# Mutations in a minibinder against an HPt domain-containing protein

The target was an HPt domain-containing protein from Oceanospirillales.

Target sequence: MLEEIMEDEFPELIQVYIADSDPRIKALQQALDAKDCTELRHISHSFKGASGNIAALPLADLCFKLEEEARNDSLENITSLISRIDNEYQSVRSILLSLVS

Starting binder: SSEELLREARREAQRIAREAREEYRREGPGSPEARRKYREGLKEAVRVFLEAAQEVREREAQQ

Here is the predicted structure of the unmutated complex.
Amino acid sequence: MLEEIMEDEFPELIQVYIADSDPRIKALQQALDAKDCTELRHISHSFKGASGNIAALPLADLCFKLEEEARNDSLENITSLISRIDNEYQSVRSILLSLVS
Amino acid sequence: SSEELLREARREAQRIAREAREEYRREGPGSPEARRKYREGLKEAVRVFLEAAQEVREREAQQ
């Protein structure tokens, strides 16, 4: 079992990205509900980095925009950006799962 | 066709990942440099497939 997992670490890389990113979507909504721009900035920064690492560039760009809005304490656009991030992430997630299934 | 493009991209991504794993095994898993090269190879395999899939979905959305 472990030897098979070691030989096929490619699905594990994808599953780790998803396992890290699923809670980021929930954390973004929770931070918005709390009007916590510091937390929004931290989450969007890490999500941007992780998404850029797998070439999910439209998602990384949305995360960059959210990071900028949160840095400026501009809550007005953040609800829309989080919705767009969620939608784009679900598309990326579906694509990545199709690769390993 | 879109299906053929995705099948080719999947095969290429899997080939890249397999080659990265084989190279990592030959160099020995204790080397920090070998580990870094392995992870970069896996990321490249993901990039190849993700870019192809996003292009296909974009083309289909335009039709």

All structures and outcomes here were computed, with each verdict resting on a prediction rather than an experiment.

## Trial 1: Val46 to Ala, Arg47 to Gln

Mutating binder Val46 to Ala and Arg47 to Gln was predicted to be damaging relative to the starting design, which remained the reference. These helix 2 residues had touched target Phe10, Ile14 and Ile54 (Val46) and Ala55 (Arg47). The variant could not be placed reliably, perhaps because alanine underfilled a hydrophobic patch.

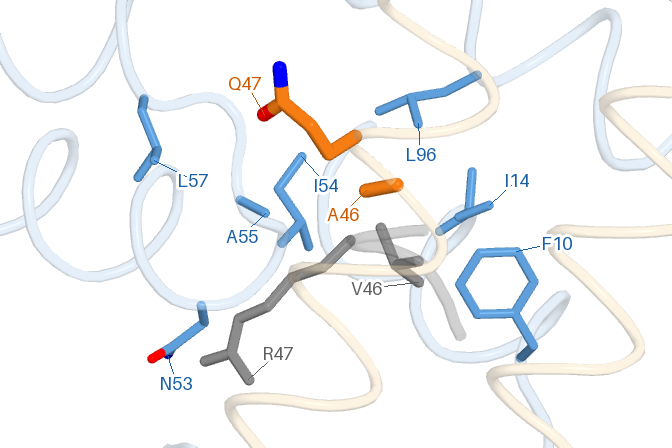
Val46 to Ala and Arg47 to Gln near target Phe10, Ile54 and Ala55, with old side chains gray, new ones orange and target residues blue. Here and below, any dashes link polar atoms that lie close in one sampled model; the text follows the consensus of the predictions, so the two can differ.

## Trial 2: Gln14 to Leu, Phe49 to Leu, Arg57 to Glu

Together, Gln14 to Leu, Phe49 to Leu and Arg57 to Glu were predicted to be damaging and were dropped. Gln14 had grazed target Leu99, Phe49 had covered Ile95 and Leu99, and Arg57 had hydrogen-bonded to Ser91. Without a dependable structure, the lost ring and reversed charge were both plausible causes.

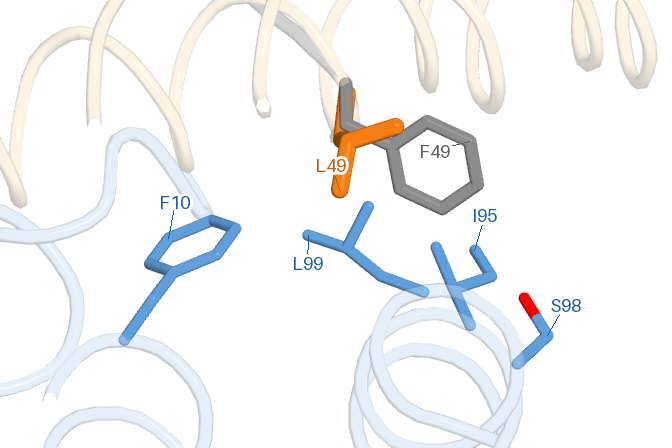
Phe49 to Leu, overlaid on the reference pose near target Ile95 and Leu99.

## Trial 3: Leu42 to Phe, Leu50 to Ala

The pairing of Leu42 to Phe with Leu50 to Ala was rejected as damaging in the prediction. Leu42 had met target Phe10 and Leu13, while Leu50 lay against Ile54, Ala56 and Ile95. The new arrangement was uncertain, but crowding at one site or a gap at the other was possible.

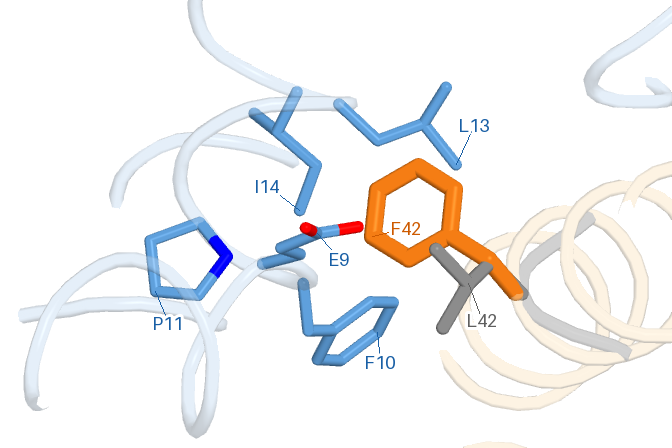
Leu42 to Phe, overlaid on the reference pose near target Phe10 and Leu13.

## Trial 4: Ala45 to Leu, Gln54 to Glu

Ala45 to Leu with Gln54 to Glu was predicted to be damaging, so the reference stood. No trustworthy pose emerged. Leucine may have crowded target Phe10, which Ala45 had touched, or glutamate may have repelled target Glu88, which Gln54 had brushed.

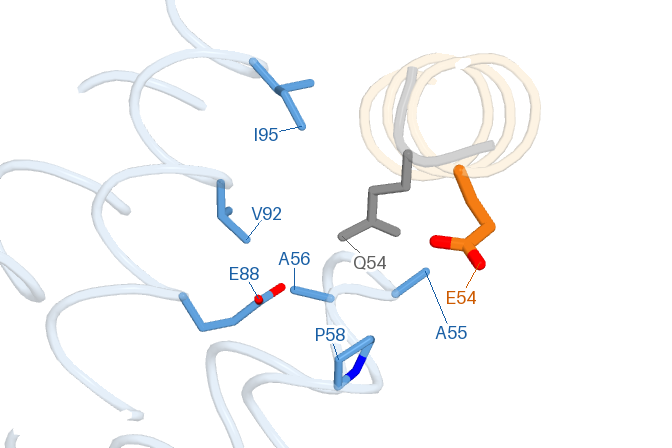
Gln54 to Glu, overlaid on the reference pose near target Pro58 and Glu88.

## Trial 5: Phe49 to His

On its own, Phe49 to His was predicted to be damaging and was discarded. Packing against target Ile95 and Leu99 gave way to an unresolved interface. The smaller, more polar ring probably suited these aliphatic partners poorly.

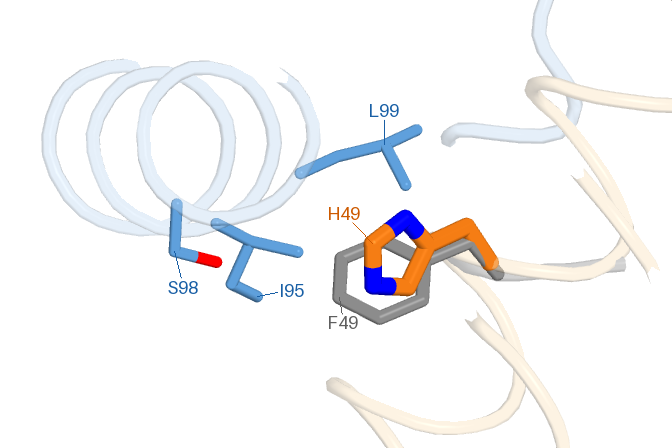
Phe49 to His, overlaid on the reference pose near target Ile95 and Leu99.

## Trial 6: Arg47 to Ser, Ala53 to Asp

A damaging effect was predicted for Arg47 to Ser with Ala53 to Asp, and neither was kept. The original residues had touched target Ala55 and Ile95, respectively. The new contacts were unclear, but serine may have lacked reach, or aspartate may have put charge against a nonpolar surface.

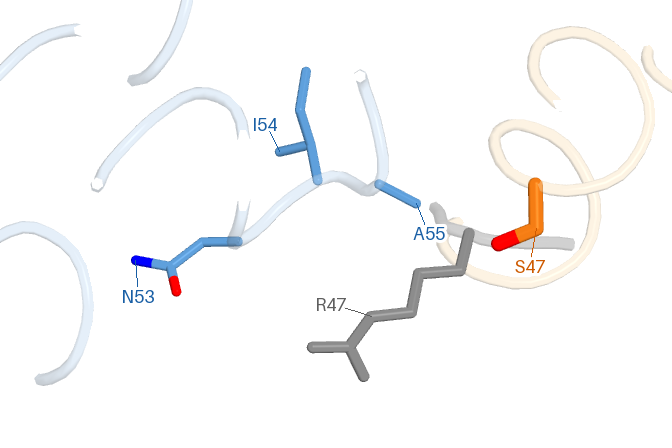
Arg47 to Ser near target Asn53, Ile54 and Ala55.

## Trial 7: Arg47 to Asn

The single mutation Arg47 to Asn was predicted to be damaging, leaving the reference unchanged. The variant had no convincing placement. Asparagine was perhaps too short to replace arginine's packing against target Ala55.

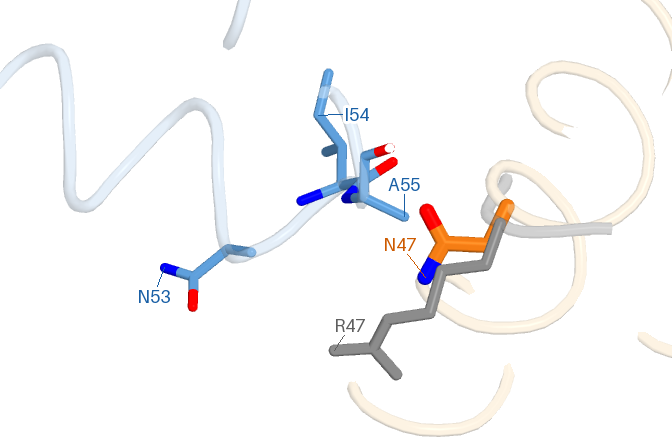
Arg47 to Asn, overlaid on the reference pose near target Ala55.

## Trial 8: Leu42 to Glu, Leu50 to Ala, Arg57 to Tyr

Leu42 to Glu, Leu50 to Ala and Arg57 to Tyr, jointly predicted to be damaging, were set aside. No reliable complex resulted. Possible costs included charge beside target Phe10 and Leu13, thinner packing on Ile95, and loss of the hydrogen bond to Ser91.

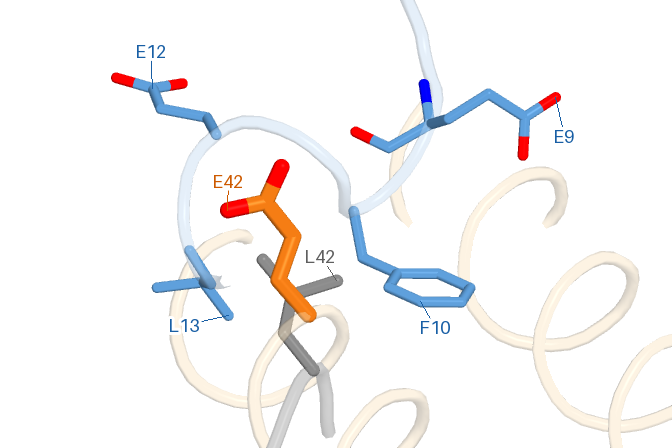
Leu42 to Glu near target Glu9, Phe10, Glu12 and Leu13.

## Trial 9: Arg10 to Tyr, Arg21 to Ile, Ala45 to Met

Combining Arg10 to Tyr, Arg21 to Ile and Ala45 to Met was predicted to be damaging, and the reference held. From helix 1, Arg10 had hydrogen-bonded to the target backbone at Ser98, Leu99 and Ser101, and Arg21 at Glu7. Losing those bonds or crowding target Phe10 with methionine might explain the variant's ill-defined pose.

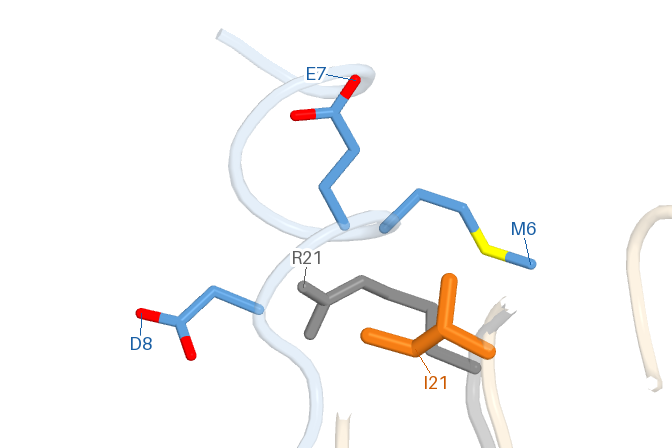
Arg21 to Ile, overlaid on the reference pose near target Glu7.

## Trial 10: Gln54 to Tyr

Gln54 to Tyr was predicted to be strongly advantageous and gave a new reference. Where glutamine had only skimmed the surface, tyrosine rested against target Ala56 and Pro58. Its broad ring may have steadied this part of helix 2 in this background.

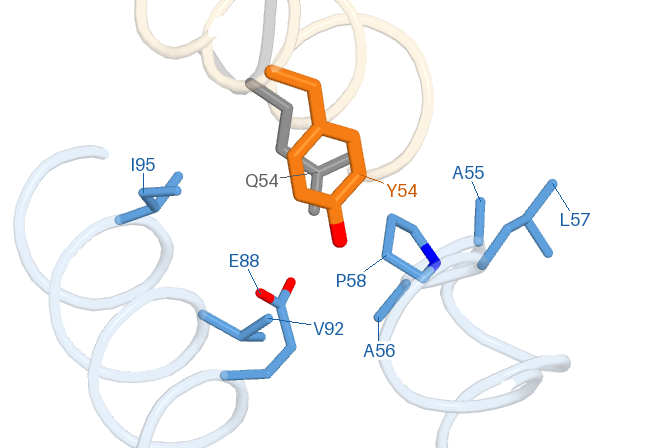
Gln54 to Tyr near target Ala56 and Pro58.

## Trial 11: Leu42 to Phe, Lys43 to Gln, Phe49 to Val

Leu42 to Phe, Lys43 to Gln and Phe49 to Val were predicted to be severely damaging as a set and were not retained. Position 42 shifted from target Glu9 and Phe10 to Leu13, whereas Gln43 still met target Asn53, and Val49 still touched Ile95 and Leu99. Elsewhere, binder Arg10 lost its bonds to the Leu99 and Ser101 backbone, and Leu50 parted from target Leu96, suggesting a wider disturbance.

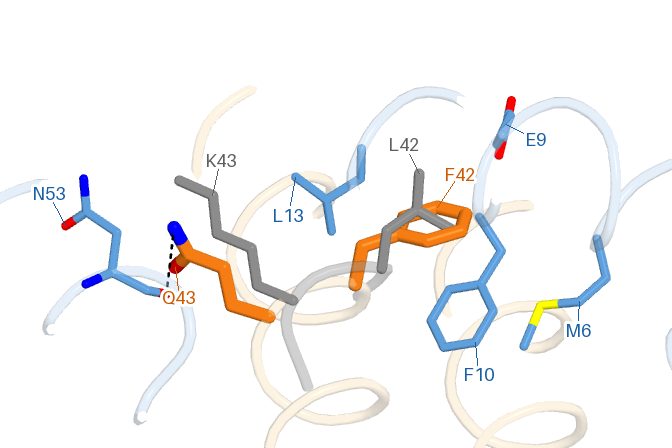
Leu42 to Phe and Lys43 to Gln near target Phe10, Leu13 and Asn53.

## Trial 12: Arg10 to Lys, Phe49 to Tyr

An advantageous effect was predicted for Arg10 to Lys with Phe49 to Tyr, and both entered the reference. Lysine kept the backbone bonds to target Ser98 and Ser101, losing that to Leu99. Tyrosine preserved the packing on target Ile95 and Leu99 and added a hydrogen bond to Ser98. That addition was a plausible source of the gain, although neither mutation was tested alone.

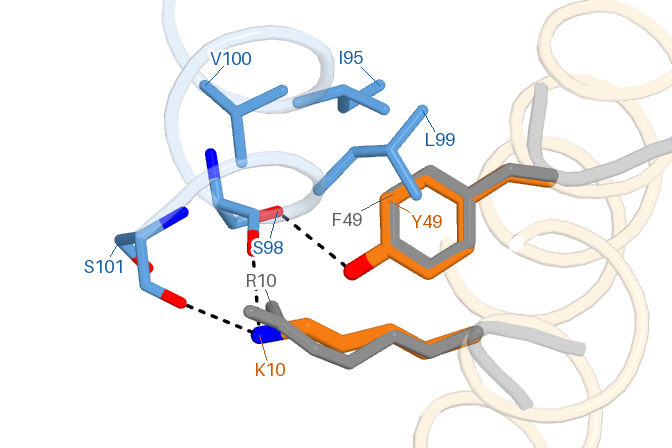
Arg10 to Lys and Phe49 to Tyr near target Ile95, Ser98, Leu99 and Ser101.

## Trial 13: Gln14 to Trp, Arg25 to Leu, Arg47 to Gln

The variant carrying Gln14 to Trp, Arg25 to Leu and Arg47 to Gln was predicted to be advantageous and became the reference. Unlike the marginal Gln14, tryptophan spanned target Phe10, Pro11 and Val100 and hydrogen-bonded to the Leu99 backbone. Leu25 reached target Met6, where arginine had no stable partner, and Gln47 maintained the contact with target Ala55. Broader nonpolar packing by helix 1 probably helped, though individual contributions were not separated.

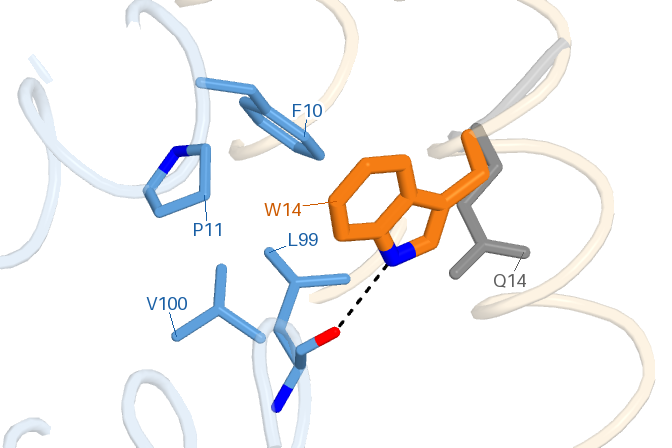
Gln14 to Trp near target Phe10, Pro11, Leu99 and Val100.

## Trial 14: Val46 to Ile

Val46 to Ile was predicted to be tolerated, with no clear gain, and was not adopted. Isoleucine met the same target residues, Phe10, Ile14 and Ile54, while binder Leu42 picked up target Leu13. The site apparently accommodated an extra carbon without rewarding it.

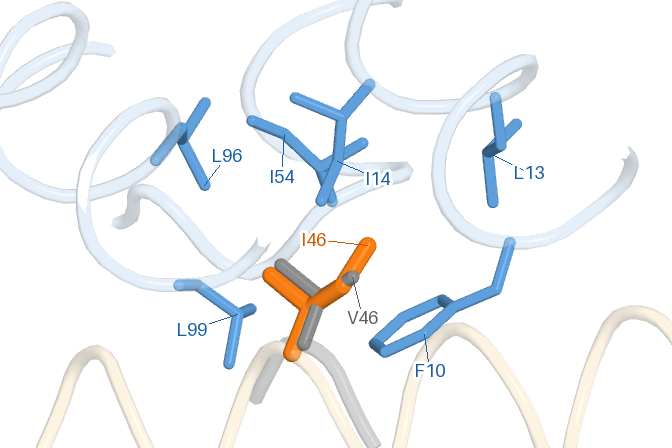
Val46 to Ile near target Phe10, Ile14 and Ile54.

## Trial 15: Tyr54 to Ser

In the prediction, Tyr54 to Ser was tolerated with little change, and the reference kept tyrosine. Contact with target Pro58 disappeared, as did binder Leu50's packing on Leu96 and Arg57's salt bridge to Glu88, while Leu42 gained target Leu13. These contacts did not explain the neutral result. Perhaps the mutations adopted since trial 10 had made the ring dispensable.

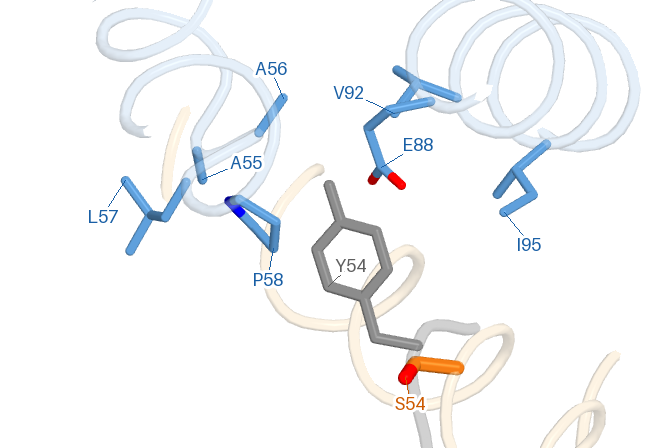
Tyr54 to Ser near target Pro58 and Glu88.

## Trial 16: Gly41 to Ala, Leu50 to Ile

Gly41 to Ala with Leu50 to Ile was predicted to be tolerated but neutral, so neither was carried forward. Position 41 still lacked a steady partner. Ile50 kept target Ala56 and exchanged Ile95 and Leu96 for Ala55. New contacts from binder Leu42 and Tyr54 to target Leu13 and Ala56, respectively, may have compensated.

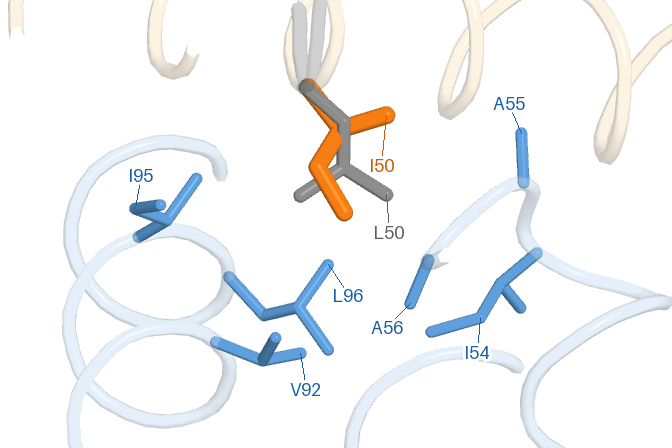
Leu50 to Ile near target Ala55, Ala56, Ile95 and Leu96.

## The resulting design and the target's preferences

The best design came from trial 13 and was predicted to be far better than the start. It carried Arg10 to Lys, Gln14 to Trp, Arg25 to Leu, Arg47 to Gln, Phe49 to Tyr and Gln54 to Tyr.

Final binder: SSEELLREAKREAWRIAREAREEYLREGPGSPEARRKYREGLKEAVQVYLEAAYEVREREAQQ

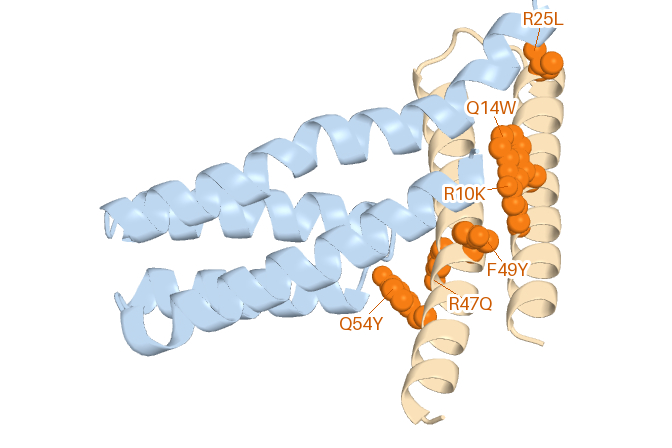
The final complex, with the target pale blue, the binder pale orange and mutated side chains as orange spheres.

The predictions favored a largely nonpolar face on binder helix 2. Leu42, Ala45 and Val or Ile at 46 surrounded target Phe10, while Tyr49, Leu50 and Ala53 covered target Ile95. At the edge, binder position 47 accepted Arg or Gln, and Arg57 paired with target Glu88 and Ser91. Binder Tyr54 helped greatly at first but was replaceable later.

On helix 1, the favored designs offered Lys or Arg at 10 to the target's C-terminal backbone, a large aromatic at 14 and an aliphatic side chain at 25.

The predictions argued most directly against His49 and Asn47 in the binder. With evidence only from combined mutations, they also discouraged Phe or Glu at 42, bulk at 45, alanine at 46 or 50, aliphatic residues at 49, and acids at 53, 54 or 57.